The target is a cold-shock protein from Bradyrhizobium.

Target sequence: MATGIVKWFNATKGFGFIQPDDGGQDVFVHISAVERASLSGLAEGQKVSYEVQVDQKRGKSSAENLRV

Starting antibody Fv, numbered sequentially along each chain: VH: EVQLVESGGGLVQPGGSLRLSCVASGFTFNDNAMNWVRQAPGKGLEWLSYITPLGLITYYADSVKGRFTISRDNAKNSMYLQMNSLRAEDTAVYYCVRYYYEYDSSGYLTELASWGQGTLVTVSS VL: DIVMTQSPLSLPVTPGEPASISCRSSQSLLLSGYNFLDWYLQKPGQSPQLLIYLASNRASGVPDRFSGSGSGTDFTLKISRVEAEDVGVYYCMQWYNGQTFGQGTRLEIK

A model of the two together, with the target as the first chain:
Amino acid sequence: MATGIVKWFNATKGFGFIQPDDGGQDVFVHISAVERASLSGLAEGQKVSYEVQVDQKRGKSSAENLRV
Amino acid sequence: EVQLVESGGGLVQPGGSLRLSCVASGFTFNDNAMNWVRQAPGKGLEWLSYITPLGLITYYADSVKGRFTISRDNAKNSMYLQMNSLRAEDTAVYYCVRYYYEYDSSGYLTELASWGQGTLVTVSS
Amino acid sequence: DIVMTQSPLSLPVTPGEPASISCRSSQSLLLSGYNFLDWYLQKPGQSPQLLIYLASNRASGVPDRFSGSGSGTDFTLKISRVEAEDVGVYYCMQWYNGQTFGQGTRLEIK
Repeated sequence: MATGIVKWFNATKGFGFIQPDDGGQDVFVHISAVERASLSGLAEGQKVSYEVQVDQKRGKSSAENLRV
Repeated sequence: EVQLVESGGGLVQPGGSLRLSCVASGFTFNDNAMNWVRQAPGKGLEWLSYITPLGLITYYADSVKGRFTISRDNAKNSMYLQMNSLRAEDTAVYYCVRYYYEYDSSGYLTELASWGQGTLVTVSS
Repeated sequence: DIVMTQSPLSLPVTPGEPASISCRSSQSLLLSGYNFLDWYLQKPGQSPQLLIYLASNRASGVPDRFSGSGSGTDFTLKISRVEAEDVGVYYCMQWYNGQTFGQGTRLEIK
């Protein structure tokens, strides 16, 4: 379980980024993960806990299991 | 392959109603937000409405708010636009649109956009 | 509301020559290092297709003769050598707040 701060989230395009507390690469978050967590959106500067899901075969990553 | 197929366009009188459908295939529909965009003949593009993957939240452009209702039926891989109190300025081709984003481990964001072929709505007496 | 202004509105080009299209927004589209500006091409009789996203990234399958640049309020789409298949209407679109398209630039072969 990682933690970070929402950098920005655009609901109409359906994605955004989380800045990890530990530093490093921004973490992509999709609106489907936000809605699955029963959240109506994410706000710039909001603290969030998440799990990074990596698809090694396709080289993709995203935040899942969001908690605020 | 991703496909979006709009239907339900046609001729309608001012003040009338019409319901558009968009049937999706080639992706996990209930993981994707969906949009309607229209284009009046010879004119530019206008975004109209957005619905979240599970349909819990909807957004509308001011030009259609209160007259148009977006909805979805995830069991049928379908999105709808109910259009009421139609006006001549609503005459347009209506597109179903999906935006798709991936972020790779090297920090590169990829965007794809999928548009249907459109369905023509004509509002005329 | 964010207003998107394109120029020129009509762009006749000789094949093989460069082309440049300007897009200006009424307010900055820059947030945290990202410019929320995409470019679309609508070829005659077709639906719009994505060319450039986030100001400067080419979409999949887009030839490298297309490039996007700019930041904040001023953005440019360039075509280094126009080909006949490039004919159509080019739109910029902001998505900083809602979605707003520019009025379009019609590119024609003269």

All structures and outcomes here were computed, and none was confirmed by experiment.

## Round 1

Heavy D31L/A33P/Y101L was expected to hurt. Heavy L31 exchanged a salt bridge with target R36 for a backbone hydrogen bond to H30, and heavy P33 reached target I31. Heavy L101 stayed against target F15 and F28 but lost the tyrosine's hydrogen bond to K13. The lost polar contacts may have outweighed the gains.

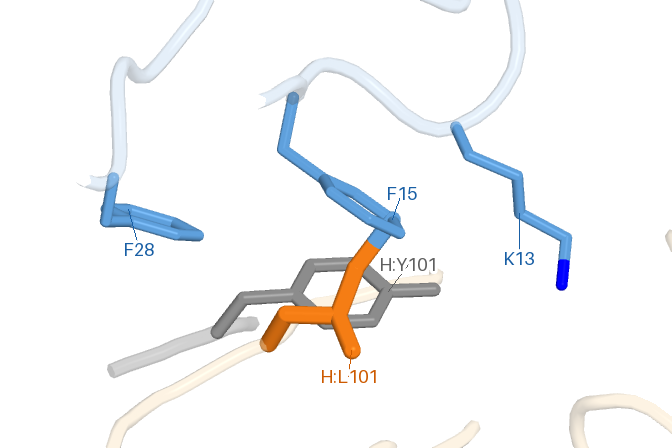
Heavy Y101L beside target K13, F15 and F28, with the old side chain gray, the new one orange and the target blue. Throughout, dashed lines are the polar contacts of just the one model drawn; only those that persist from model to model count as bonds in the text.

## Round 2

With heavy P53I/S105R, the modelled interaction got weaker. In CDR-H2, proline had rested against target helix residues I31 and S32, whereas isoleucine left I31 for E35. Heavy R105 kept its backbone bond to target G59 and added one to Q25, so losing the hydrophobic I31 contact was a plausible cost.

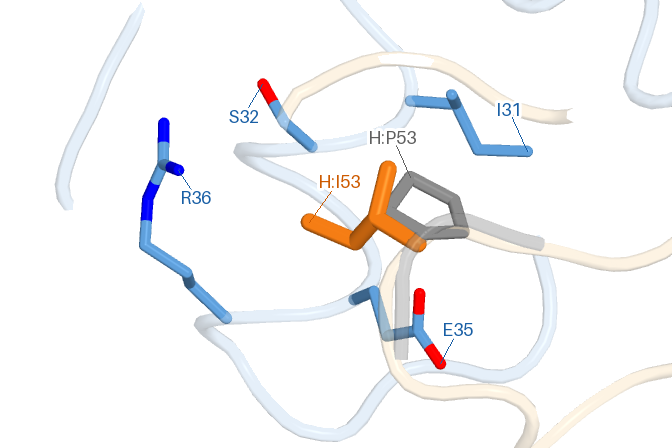
Heavy P53I with target I31, S32, E35 and R36.

## Round 3

Heavy S106T with light Y34I ranked worse. Heavy 106 had little contact either way. Light Y34 in CDR-L1 had spanned target W8 and F17, but isoleucine reached only W8, suggesting that a ring covered this aromatic surface better.

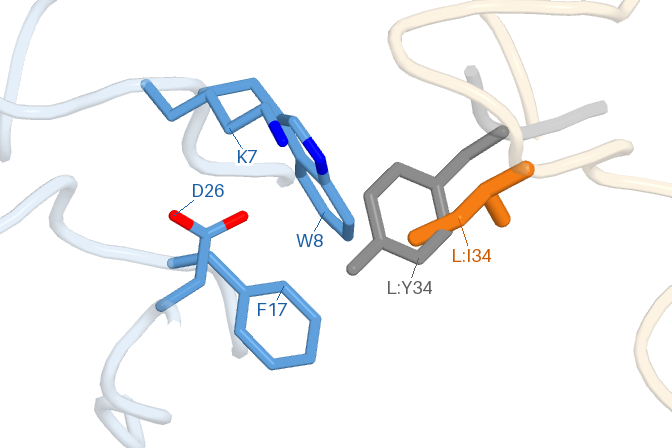
Light Y34I with target K7, W8, F17 and D26.

## Round 4

Heavy P53F/Y103N with light S32P was expected to be a much weaker binder. Heavy Y103 in CDR-H3 had lain across target F17 and F28 and hydrogen-bonded to the D26 and S61 backbones; asparagine retained only F28. Heavy F53 lost target I31, light P32 drew back from K7, and the R36 salt bridge disappeared. The tyrosine's loss looked most serious, though it was not isolated.

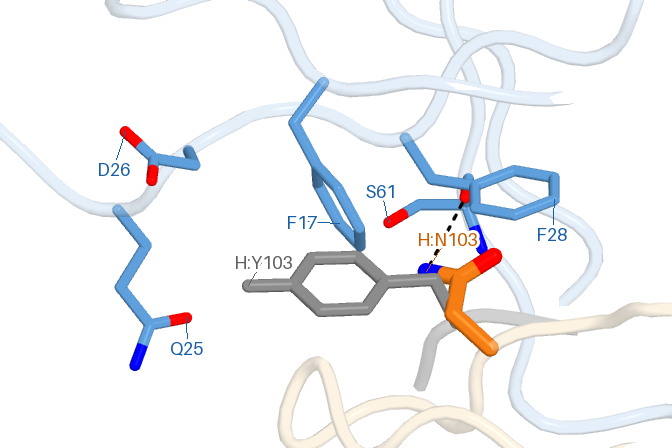
Heavy Y103N with target F17, D26, F28 and S61.

## Round 5

Heavy L56P/I57K with light F36L ranked about the same, so the starting design remained the current lead. Proline, having no backbone NH, gave up heavy L56's hydrogen bond to target E35, while heavy K57 gained one to the target S40 backbone. Light L36 still met target W8. Gains and losses may have cancelled.

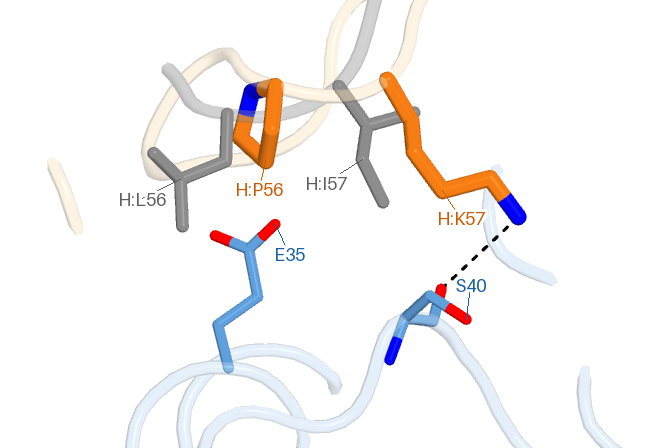
Heavy I57K and L56P with target E35 and S40.

## Round 6

Heavy S105I with light Y96D was expected to help, and became the current lead. Heavy I105 preserved the backbone bond to target G59 and added nonpolar contact with G59 and K60. In CDR-L3, light Y96 had only grazed target N10, whereas aspartate formed a salt bridge and a backbone hydrogen bond with K13. Heavy Y99 and Y101 let go of that lysine. Either mutation could have supplied the gain.

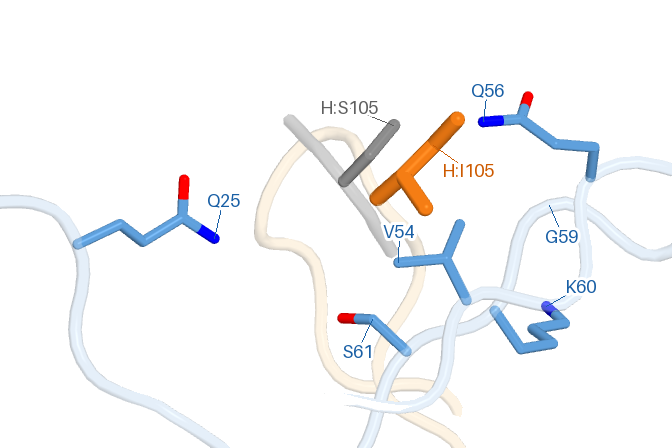
Heavy S105I with target V54, G59 and K60.

## Round 7

The modelled interaction got stronger with heavy Y101F/S106G and light G98L, and all were carried forward. Heavy F101 stayed against target F15, shedding a hydroxyl that no longer bonded to K13. Light L98 gave CDR-L3 a side chain to rest on target T12. Heavy G106 made no lasting contact, but its flexibility may have helped neighbouring I105 reach target V54.

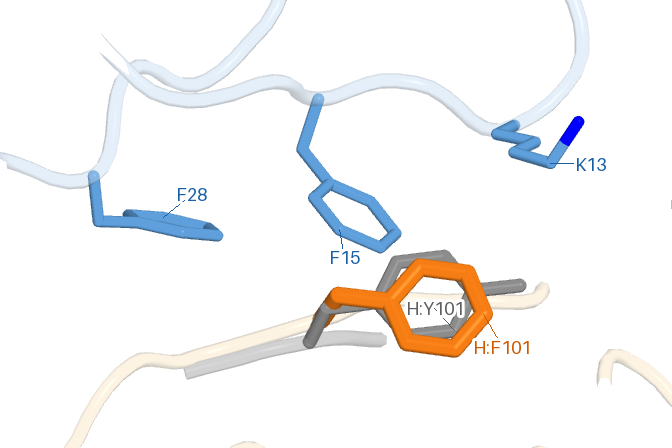
Heavy Y101F with target K13, F15 and F28.

## Round 8

Heavy L109E with light Y34W ranked worse than the current lead. Heavy L109 had covered target F15 and F28, and glutamate, a poor match for nonpolar rings, held neither. Light W34 added target F15 to its F17 contact, but heavy Y103 lost its backbone bond to target S61.

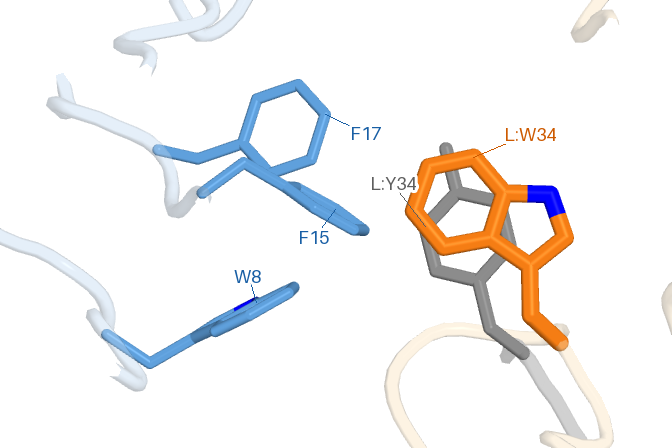
Light Y34W with target W8, F15 and F17.

## Round 9

Heavy Y59M/D104E/I105T was expected to be a weaker binder. Heavy M59 still met target T12, though light L98 no longer did, and heavy E104 gained a salt bridge to target K60. The smaller, more polar heavy T105 kept target G59 but lost V54 and K60, which may have cost more than the charge pair returned.

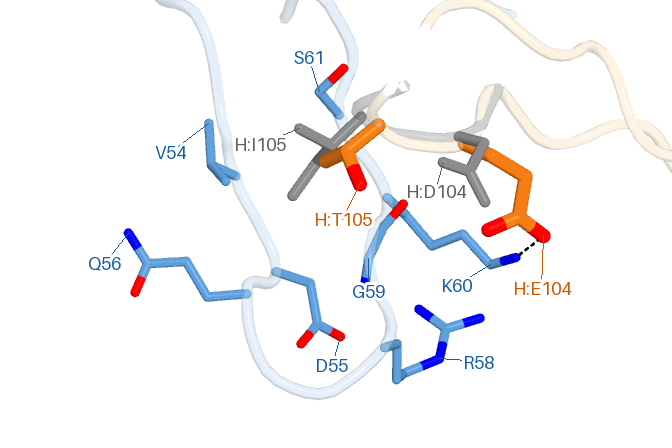
Heavy I105T and D104E with target V54, G59 and K60.

## Round 10

Heavy Y50N/T52S with light L31S/S32G made the modelled interaction far weaker. Every side chain shrank. Heavy N50 left target A11 and bonded to the T12 backbone instead, and heavy S52 kept its hydrogen bond to target E35 but lost I31. Light S31 and G32 scarcely reached target W8. Thinner packing at several sites probably added up.

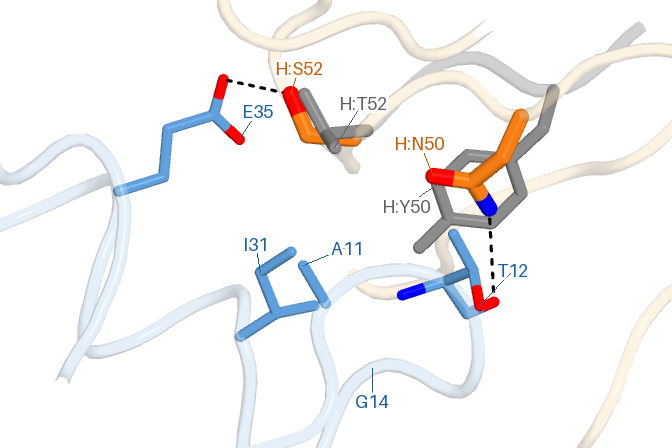
Heavy Y50N and T52S with target A11, T12, I31 and E35.

## Round 11

Heavy G55N/Y103H/D104E was expected to hurt. Heavy N55 remained marginal beside target E35, heavy H103 kept the tyrosine's contacts with target F17, F28 and S61, and heavy E104 again paired with target K60. The contacts did not explain the decline.

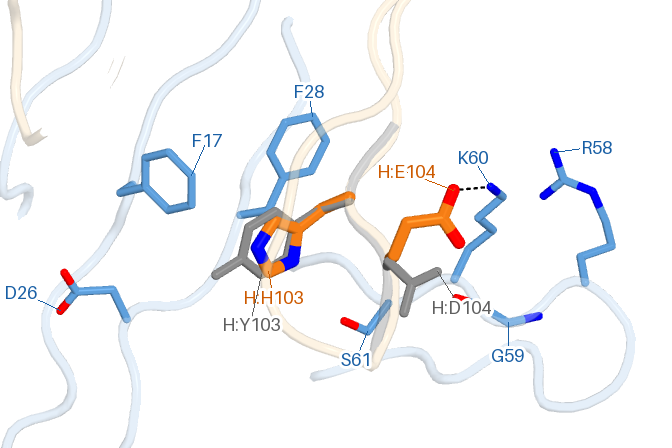
Heavy Y103H and D104E with target F17, F28, K60 and S61.

## Round 12

Heavy D31Y with light F36L ranked far worse. In CDR-H1, tyrosine lay against target R36 but could not replace the salt bridge. Light L36 lost the phenylalanine's contacts with target W8, K13 and F15. That mutation had been tolerated in round 5, so either the lost charge pair mattered more or light F36 had grown important as its contacts widened.

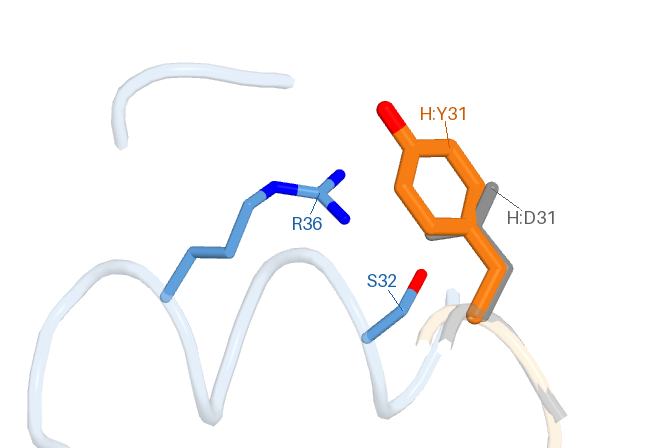
Heavy D31Y with target S32 and R36.

## Round 13

Heavy I57N/D104S with light S32D/W95N was expected to be a stronger binder, and became the current lead. Light D32 kept the serine's hydrogen bond to target W8 and added a salt bridge to K7, despite sitting near the like-charged D26. Heavy N57 traded packing against target S40 for a bond to its backbone, while heavy S104 remained peripheral. Light N95 surrendered the tryptophan's packing against target K13 and F15, a loss the new polar contacts perhaps outweighed.

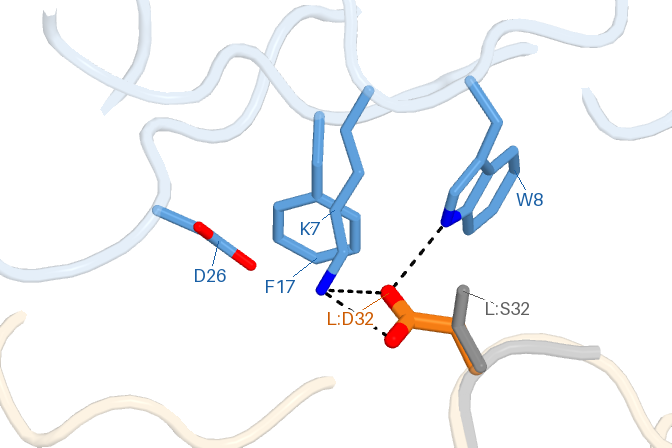
Light S32D with target K7, W8 and D26.

## Round 14

The modelled interaction weakened with heavy Y59T/I105L. Heavy T59 seemed too short to maintain the tyrosine's contact with target T12. Heavy L105 held target V54, G59 and K60 but missed Q56, which isoleucine had reached since the previous round, hinting that branching mattered here.

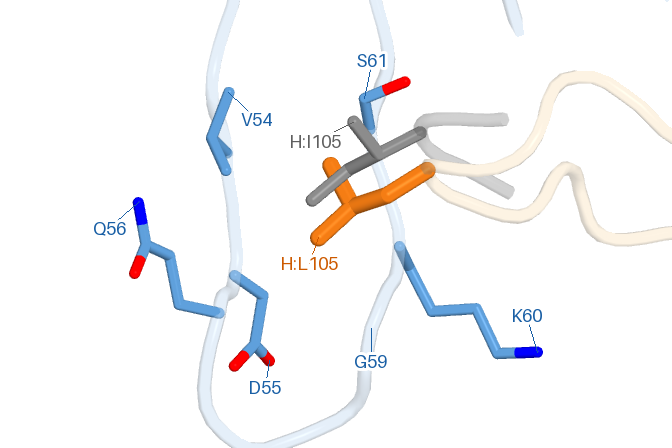
Heavy I105L with target V54, Q56, G59 and K60.

## Round 15

Heavy P53R with light D32P/D96Y was expected to hurt greatly. Heavy R53 paired with target E35, but both it and heavy T52 lost target I31, and heavy D31's salt bridge to R36 broke. Light P32 and Y96 gave up the salt bridges to target K7 and K13. The damage was probably spread across both chains.

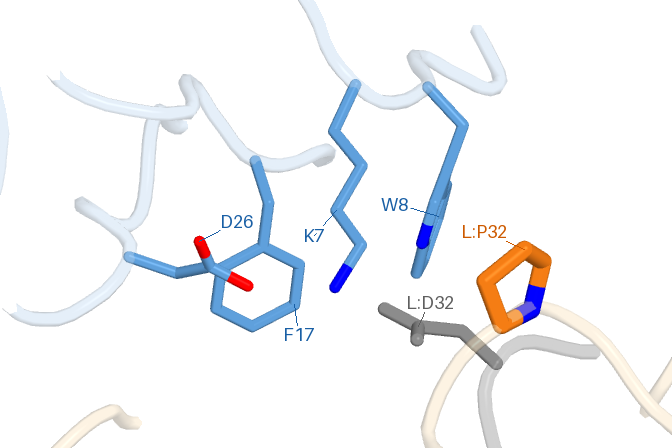
Light D32P with target K7, W8 and D26.

## Round 16

Heavy Y59F/L109V with light Y34F/D96Y left the ranking essentially unchanged, and the current lead stood. Heavy F59 kept target T12, heavy V109 held target F15 while exchanging F28 for F17, and light F34 covered target W8 and F17. Light Y96 lost the salt bridge but retained the backbone bond to target K13 and lay against it, suggesting that this charge pair was replaceable.

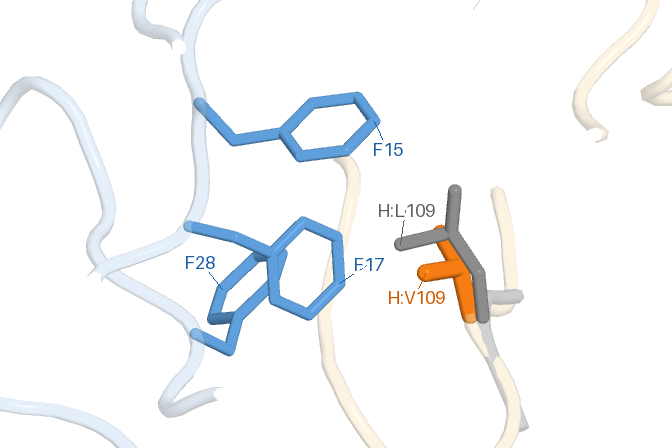
Heavy L109V with target F15, F17 and F28.

## What the predictions favored

The best design came from round 13 and ranked far better than the start, with a confidently predicted interface. It carried heavy I57N/Y101F/D104S/S105I/S106G and light S32D/W95N/Y96D/G98L.

Final sequence: VH: EVQLVESGGGLVQPGGSLRLSCVASGFTFNDNAMNWVRQAPGKGLEWLSYITPLGLNTYYADSVKGRFTISRDNAKNSMYLQMNSLRAEDTAVYYCVRYYFEYSIGGYLTELASWGQGTLVTVSS VL: DIVMTQSPLSLPVTPGEPASISCRSSQSLLLDGYNFLDWYLQKPGQSPQLLIYLASNRASGVPDRFSGSGSGTDFTLKISRVEAEDVGVYYCMQNDNLQTFGQGTRLEIK

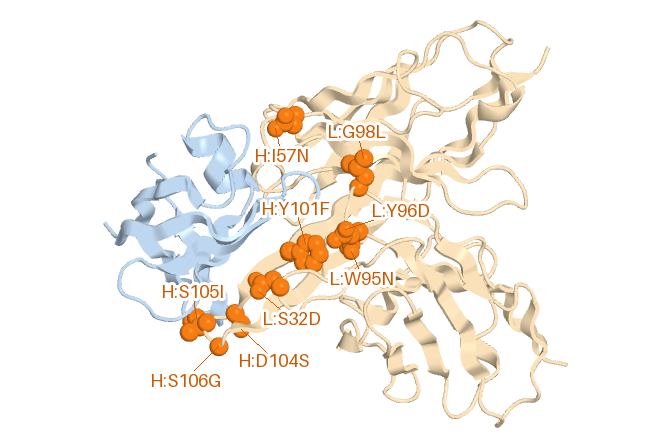
The final complex, with the target pale blue, the binder pale orange and mutated side chains as orange spheres.

Mutations always came in groups, so individual preferences remained inferences. The predictions favored nonpolar cover for target W8, F15, F17 and F28: rings at heavy 101 and 103 and light 34 and 36, and aliphatic side chains at heavy 109 and light 31. Around that patch they favored aspartates at heavy 31 and light 32, facing target R36 and K7, and either aspartate or, in one setting, tyrosine at light 96 beside target K13.

At the edges, they preferred heavy T52 and P53 against target I31, hydrogen bonds from CDR-H2 to target E35 and S40, and heavy Y50, a ring at heavy 59 and light L98 around target T12. Isoleucine at heavy 105 appeared to fit the target's V54–K60 stretch best while keeping the backbone bond to G59.

The predictions argued against putting charged or small polar residues on the aromatic patch, replacing heavy D31 or P53, or trimming the side chains over target W8 and I31. Extra salt bridges from heavy E104 or R53 appeared only in designs that ranked worse.